Student: The target is a DUF503 domain-containing protein from a candidate division WOR-3 bacterium, possibly just one domain of it, and the binder is a nanobody.

Target sequence: MTVNLLIIDCLCGNGHSLKDKRRFLNSLFAQLKKEFNISIVEIDYQDLWQRSKLAICFVNNSSENSFKTKNNLLKFLENYPNFTILDYHYQKLY

Starting nanobody: QVQLVESGGGSVQAGGSLRLSCAASGSIEDLLLVGWFRQAPGKEREGVAALRVIVERPYYADSVKGRFTVSLDNAKNTVYLQMNSLKPEDTALYYCAAAGALRGGYLSPETYSYWGQGTQVTVSA

Here is the predicted structure of the unmutated complex.
Amino acid sequence: MTVNLLIIDCLCGNGHSLKDKRRFLNSLFAQLKKEFNISIVEIDYQDLWQRSKLAICFVNNSSENSFKTKNNLLKFLENYPNFTILDYHYQKLY
Amino acid sequence: QVQLVESGGGSVQAGGSLRLSCAASGSIEDLLLVGWFRQAPGKEREGVAALRVIVERPYYADSVKGRFTVSLDNAKNTVYLQMNSLKPEDTALYYCAAAGALRGGYLSPETYSYWGQGTQVTVSA
């Protein structure tokens, strides 16, 4: 059993308000949860219109499968319209 | 720390082709961006091509679009620059560069934290 944390620093959406960012993130989170068995939350930059820091947590049954899920999450995000990864950090917590 | 070593430079006549290689080693697992830059004598270093590593999406300077192709071989941790239809103005010292975070433009030297020592490309008329 592995417990995994992926932290994403990003530009998100091209909105002109916090309401626009919330709408963008809600749609992103829904699509991510549809494709992946994850927990996700914004952890920083809540007051900025186009910046966010996201925490993603997931469990897996092996280190190999955890690495595959991490890579697939990153690929999904890199292909998501109006989303740009600025930096990321992956850590196996357990 | 990331180390980058370029190879494949040389002399070629106009219209010819060369392929540059950049072997990456060290702590490479968190890289987001790799790029190729060039500097002719007396000129500023300029961006030529960049690759967003995770999805292998390329970006090119207008002066090389359609002639140059950047690619990645993940098994060898090697980045390539295929240069076709070479012109005398492509003559320069070519550098491989990499970044772990995106803090500027894809073709801006200040975005990149790791640099190779360069390989010379000379294109004769």

Where is the site?

Tutor: It spans the target's helical residues Leu74, Lys75, Glu78 and Asn79 and the strand from Thr84 to Tyr88. Numbering runs sequentially along each chain, without an antibody scheme. All structures and binding outcomes here are computed, not measured. Each variant is compared with the template, the best design so far.

Student: What happens with leucine in place of both Glu29 and Asp30 in the nanobody's CDR1? Glu29 makes a backbone hydrogen bond to the target's Tyr88, which Asp30 only grazes.

Tutor: The variant is predicted to bind far worse and has no reliable pose. This exposed stretch may need some polarity, though either mutation could be responsible.

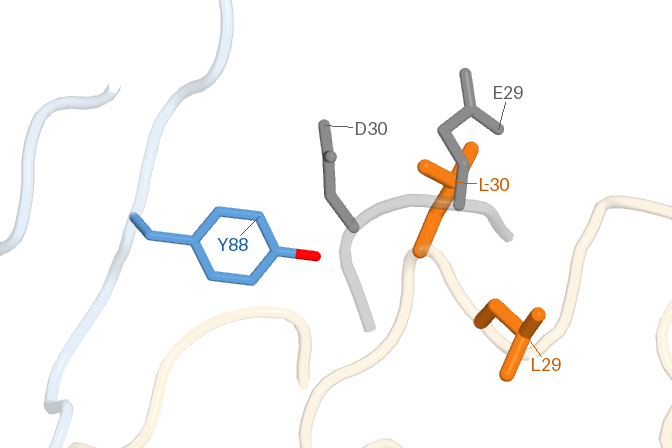
Leucines in place of Glu29 and Asp30, overlaid on the template's pose near target Tyr88, with old side chains gray, new ones orange and target residues blue. Only one of the repeated predictions is pictured each time, with dashes for its possible hydrogen bonds; some don't hold up in repeat predictions, and the text doesn't count them.

Student: And tyrosine in place of Leu102 in CDR3? The leucine rests against the target's Leu86, and their backbones share a hydrogen bond.

Tutor: Predicted affinity decreases sharply, leaving the placement uncertain. The ring's bulk or its polar hydroxyl may fit poorly beside that strand.

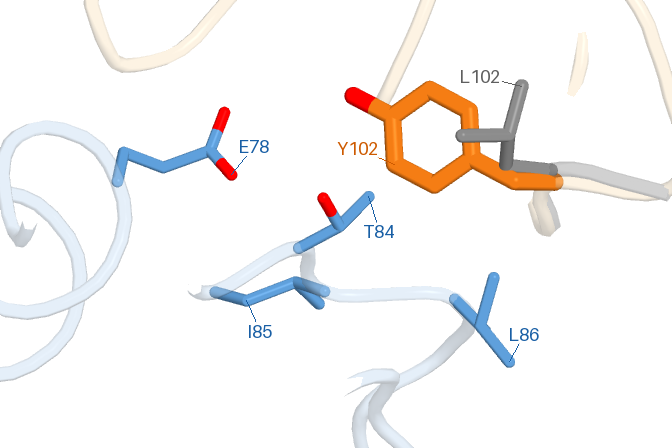
Tyrosine in place of Leu102, overlaid on the template's pose near target Thr84, Ile85 and Leu86.

Student: What about tyrosine in place of Leu32, with lysine in place of Arg52 in CDR2? Leu32 lies against target Ile85 and Tyr88. Arg52 forms a salt bridge with target Glu78 and a hydrogen bond to Ile85's backbone.

Tutor: The calculation strongly disfavors the pair and settles on no pose. Lysine keeps the charge but may not reach both partners as arginine's broad tip does, and tyrosine may crowd the strand.

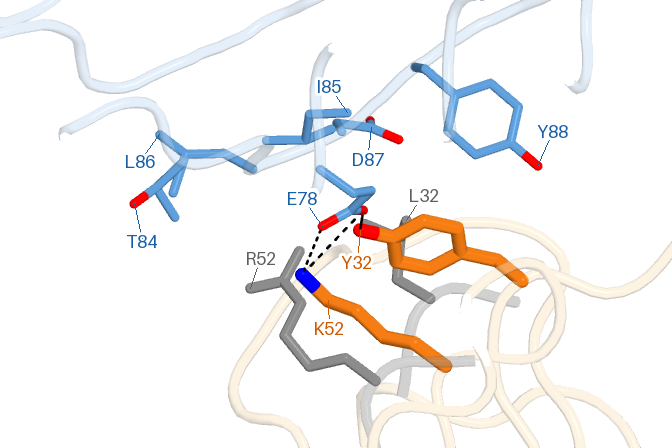
Tyrosine in place of Leu32 and lysine in place of Arg52, with target Glu78, Ile85 and Tyr88.

Student: How about lysine in place of Ala101 and phenylalanine in place of Leu102? The old residues touch target Asp87 and Leu86, respectively.

Tutor: This variant is predicted to bind better and becomes the template. Lys101 lies against Asp87, where positive charge could help, although no salt bridge appears. Phe102 keeps the backbone bond and covers Thr84 as well as Leu86. The credit cannot be divided, but since this ring fits, tyrosine's earlier problem may have been its hydroxyl.

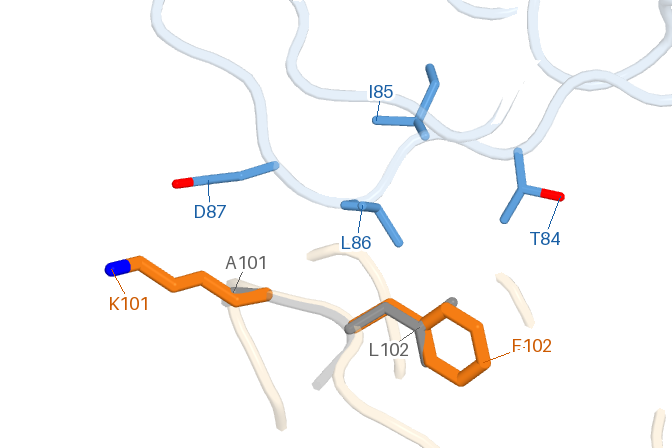
Lysine in place of Ala101 and phenylalanine in place of Leu102, with target Thr84 through Asp87.

Student: Also in CDR3, what of lysine in place of Gly100 and phenylalanine in place of Leu107? Gly100 just brushes target Asp87, and Leu107 has no lasting target contact.

Tutor: Predicted affinity increases, so both mutations carry forward. Lys100 still only brushes Asp87 and Phe107 has no lasting contact, but the nanobody's Leu32 now also meets target Leu86. Charge attraction or a subtly reshaped loop could be responsible.

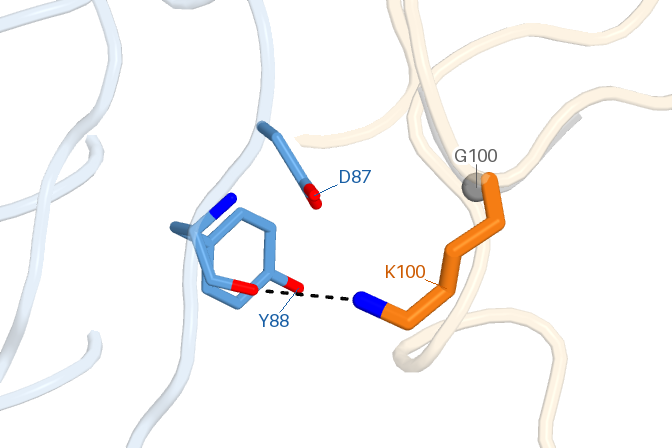
Lysine in place of Gly100, with target Asp87 and Tyr88.

Student: Suppose we put phenylalanine in place of Leu31, a CDR1 residue that skims target Tyr88?

Tutor: Predicted affinity is about unchanged, and the template stays. Phe31 makes no persistent target contact, suggesting that leucine's light touch contributes little.

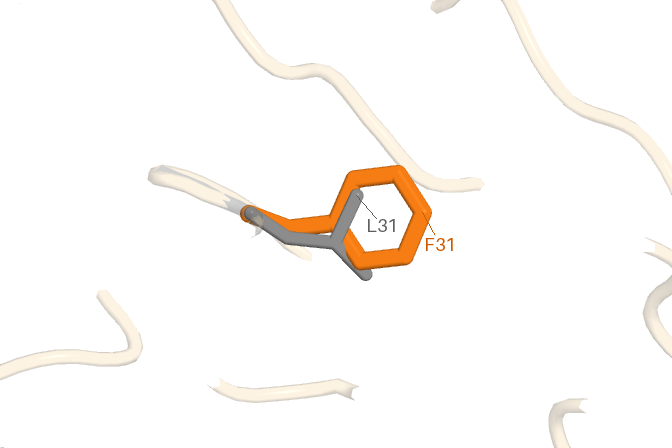
Phenylalanine in place of Leu31, with no target residue close enough to draw.

Student: And tyrosine in place of Val55 in CDR2? The valine sits against target Lys75 and Glu78.

Tutor: That is far inferior by the score, with no dependable pose. A compact valine fits against the helix, where a long aromatic side chain probably lacks room.

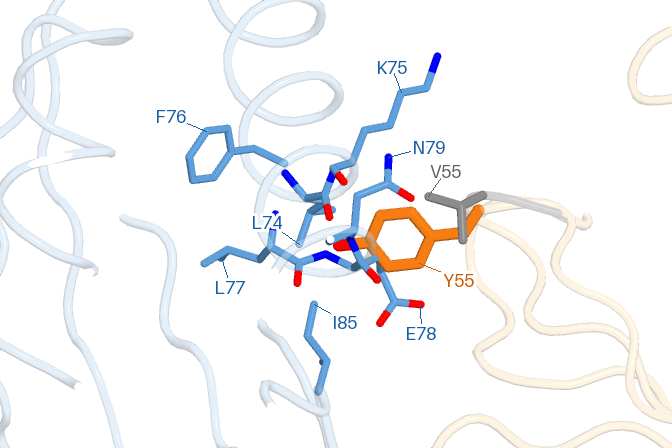
Tyrosine in place of Val55, overlaid on the template's pose near target Lys75, Glu78 and Asn79.

Student: What does tyrosine in place of Arg57 do? This CDR2 arginine hydrogen-bonds to the target's Asn79 and to the backbone of Glu78.

Tutor: The variant is predicted to bind much worse, and its position is unresolved. Tyrosine presumably cannot replace arginine's flexible reach and multiple hydrogen-bond donors.

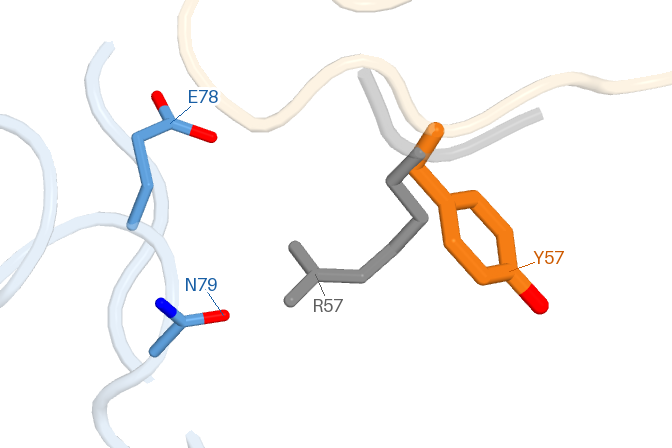
Tyrosine in place of Arg57, with target Glu78 and Asn79.

Student: Back beside target Tyr88, what about leucine in place of Glu29, which bonds to it through the backbone, and lysine in place of Asp30, which grazes it?

Tutor: Predicted affinity decreases greatly. Both contacts survive, so they do not explain the result. Like the double-leucine variant, this one introduces Leu29 and removes both acidic side chains, and either change might matter.

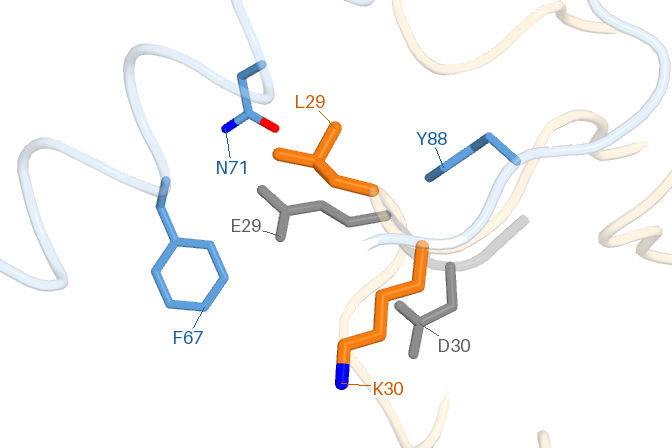
Leucine in place of Glu29 and lysine in place of Asp30, with target Phe67, Asn71 and Tyr88.

Student: How do arginine in place of Lys101 and leucine in place of Phe102 fare? Lys101 touches target Asp87, while Phe102 covers Thr84 and Leu86 and makes the backbone bond.

Tutor: They are disfavored by the calculation. Arg101 still touches Asp87 but comes near the target's positively charged Arg51. Leu102 keeps both interactions with Leu86 but loses Thr84. Repulsion and reduced packing may each contribute.

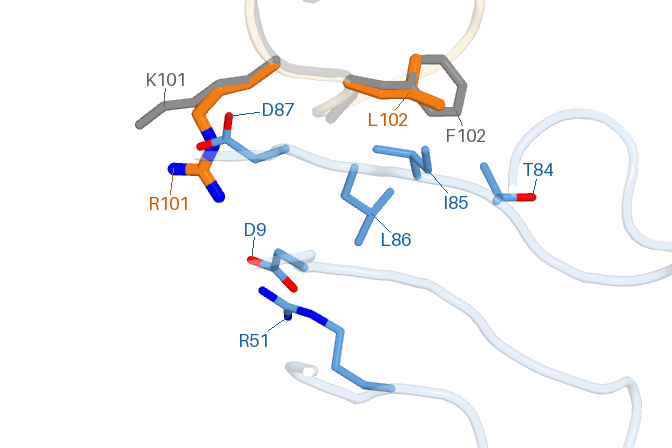
Arginine in place of Lys101 and leucine in place of Phe102, with target Arg51, Thr84, Leu86 and Asp87.

Student: What if glutamate in place of Leu31 accompanies tyrosine in place of Arg57? The old residues skim target Tyr88 and bond to Glu78 and Asn79, respectively.

Tutor: The combination is far inferior by the score and yields no trustworthy pose. Tyr57 alone did the same, so we learn little about Glu31.

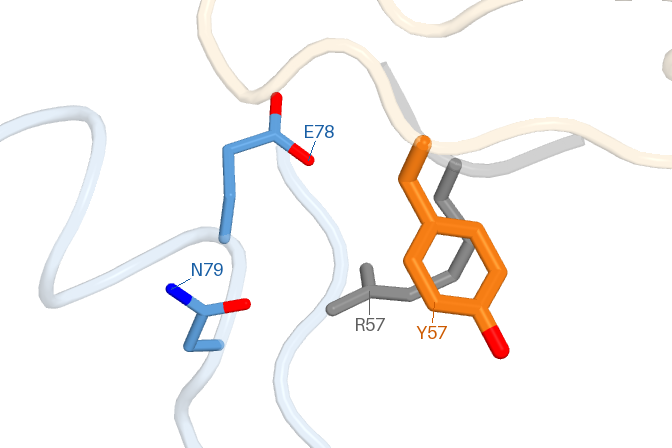
Tyrosine in place of Arg57, with target Glu78 and Asn79.

Student: And tryptophan in place of Leu31, with glutamine in place of Ile54 in CDR2? Leu31 only skims Tyr88, whereas Ile54 nestles among target Leu74, Lys75, Glu78 and Tyr88.

Tutor: Predicted affinity decreases steeply, and no clear pose emerges. Position 31 tolerated phenylalanine, so a polar glutamine in isoleucine's largely nonpolar niche is the likelier cause, though tryptophan's bulk could contribute.

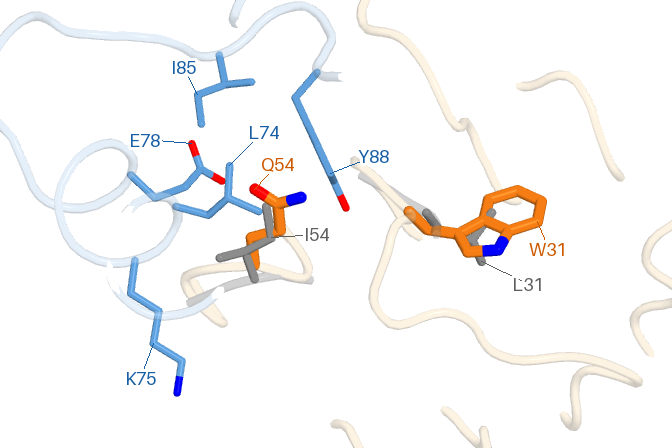
Tryptophan in place of Leu31 and glutamine in place of Ile54, overlaid on the template's pose near target Leu74, Lys75, Glu78 and Tyr88.

Student: What about phenylalanine in place of Leu32 and serine in place of Lys100? Leu32 contacts target Ile85, Leu86 and Tyr88, and Lys100 brushes Asp87.

Tutor: This pair is strongly disfavored by the calculation, without a convincing pose. Both variants with a ring at 32 fare badly, hinting at limited space, but each carries another mutation.

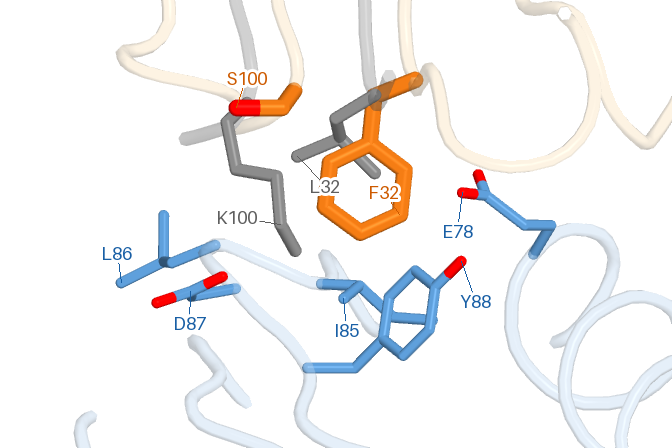
Phenylalanine in place of Leu32 and serine in place of Lys100, with target Ile85 through Tyr88.

Student: Then alanine in place of Val34, a CDR1 residue with no stable target contact?

Tutor: The variant is superior by the score and becomes the template. Ala34 makes no stable contact either, and Leu32 loses its packing against target Leu86. The contacts do not explain the gain; perhaps a smaller side chain lets the loops settle differently.

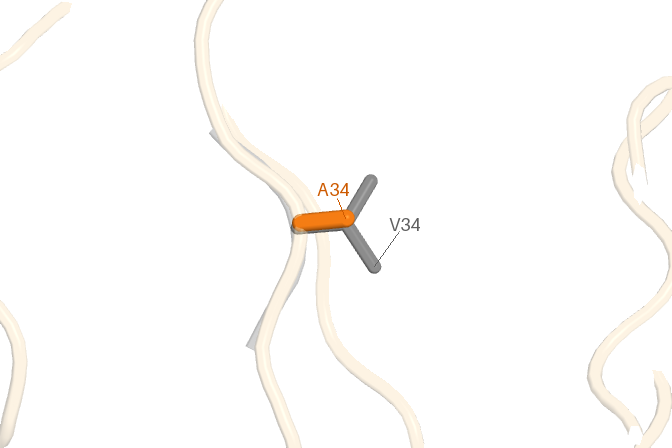
Alanine in place of Val34, with no target residue close enough to draw.

Student: How about valine in place of Lys100, which now lightly touches target Leu86 and Asp87?

Tutor: It is predicted to bind worse. Valine keeps the same light contacts, so lysine may help through longer-range attraction to Asp87, or by suiting the loop better.

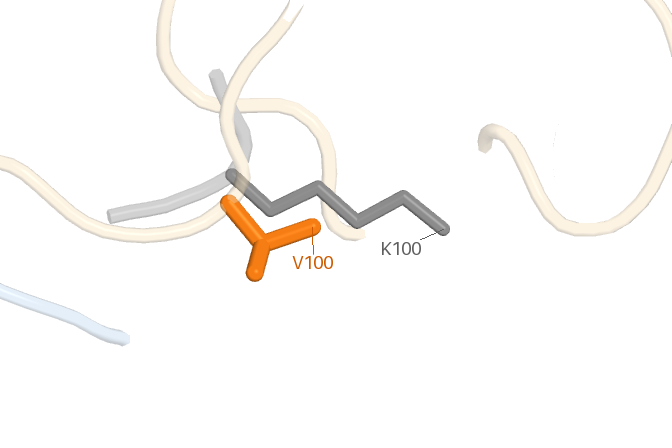
Valine in place of Lys100, with no target residue close enough to draw.

Student: And phenylalanine in place of Arg52? The arginine lies along target Glu78, forms a salt bridge with it and bonds to Ile85's backbone.

Tutor: Predicted affinity decreases drastically, with no secure placement. Phenylalanine offers neither charge nor side-chain hydrogen bonds. With the earlier lysine variant, this suggests that arginine's shape and charge may both matter.

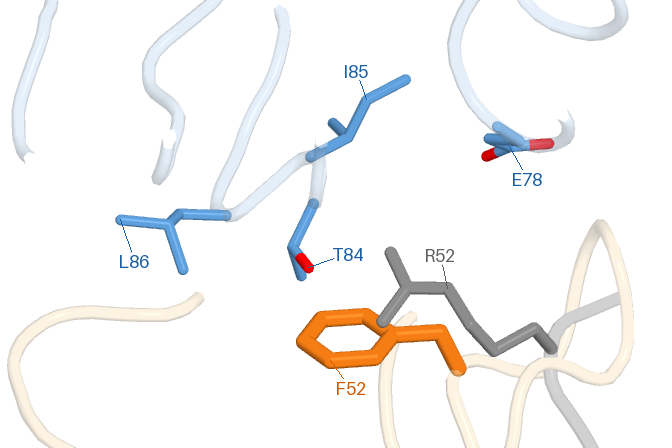
Phenylalanine in place of Arg52, with target Glu78 and Ile85.

Student: What of tyrosine in place of Glu29 and phenylalanine in place of Ile54? Glu29 now only grazes target Tyr88, while Ile54 meets Leu74, Lys75, Glu78 and Tyr88.

Tutor: The variant is predicted to bind far worse. Tyr29 makes a backbone hydrogen bond to target Lys70 and leans on Asn71. Phe54 touches Asn71 and Leu74 but loses Lys75, Glu78 and Tyr88. The new contacts apparently do not make up for the original fit.

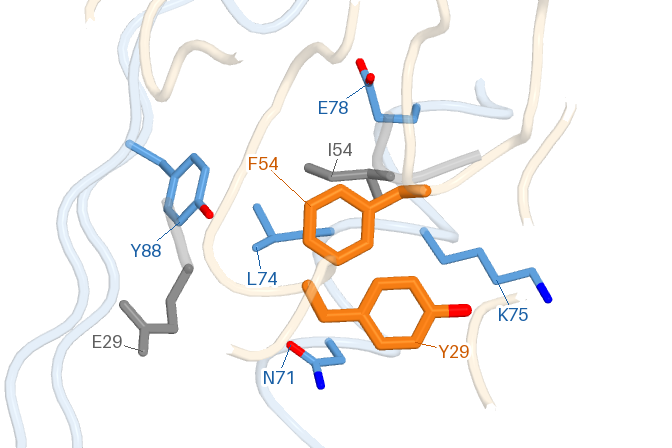
Tyrosine in place of Glu29 and phenylalanine in place of Ile54, with target Asn71, Leu74, Lys75, Glu78 and Tyr88.

Student: And proline in place of Lys100, with leucine in place of Phe102? Lys100 brushes target Leu86 and Asp87, while Phe102 covers Thr84 and Leu86 and makes the backbone bond.

Tutor: That is inferior by the score. Pro100 keeps the light contacts, and Leu102 retains its bond and packing with Leu86 but misses Thr84. Lost charge, a stiffer loop or reduced packing could each play a part.

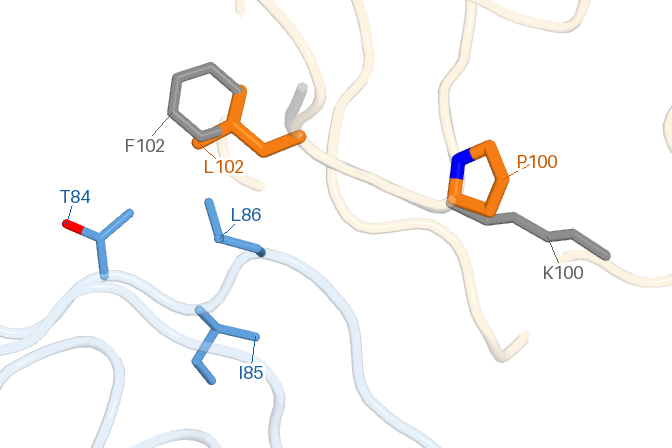
Proline in place of Lys100 and leucine in place of Phe102, with target Thr84, Ile85 and Leu86.

Student: Which design comes out best overall?

Tutor: The one carrying Ala34, Lys100, Lys101, Phe102 and Phe107. It is predicted to bind far better than the start, with moderate confidence in the modelled interface.

Final nanobody: QVQLVESGGGSVQAGGSLRLSCAASGSIEDLLLAGWFRQAPGKEREGVAALRVIVERPYYADSVKGRFTVSLDNAKNTVYLQMNSLKPEDTALYYCAAAKKFRGGYFSPETYSYWGQGTQVTVSA

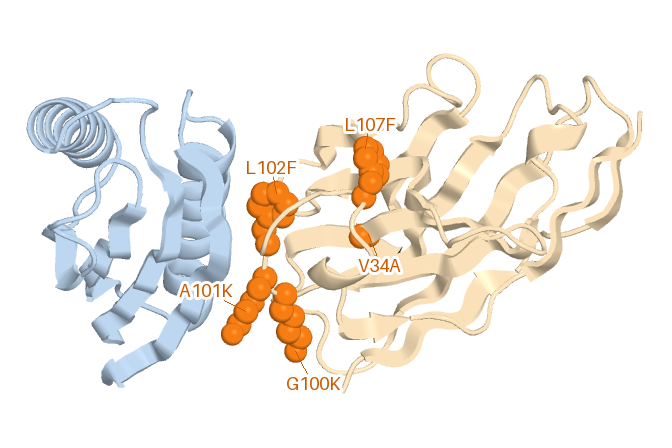
The final complex, with the target pale blue, the nanobody pale orange and side chains that differ from the start as orange spheres.

Student: So what does this target want from a binder?

Tutor: Along the helix, the predictions favor the nanobody's Arg52 for target Glu78 and the Ile85 backbone, Arg57 for Asn79 and the Glu78 backbone, and compact, nonpolar Ile54 and Val55. Along the strand, they favor Leu32 against Ile85 and Tyr88, lysines at 100 and 101 near Asp87, and Phe102 over Thr84 and Leu86 with its backbone bond intact. Away from the contacts, a small residue at 34 is favored.

They argue against replacing either arginine, or putting tyrosine at 55 or 102. Less certainly, because those mutations came in pairs, they disfavor rings at 32 or 54, glutamine at 54, arginine at 101 and losing the acidic residues at 29 and 30.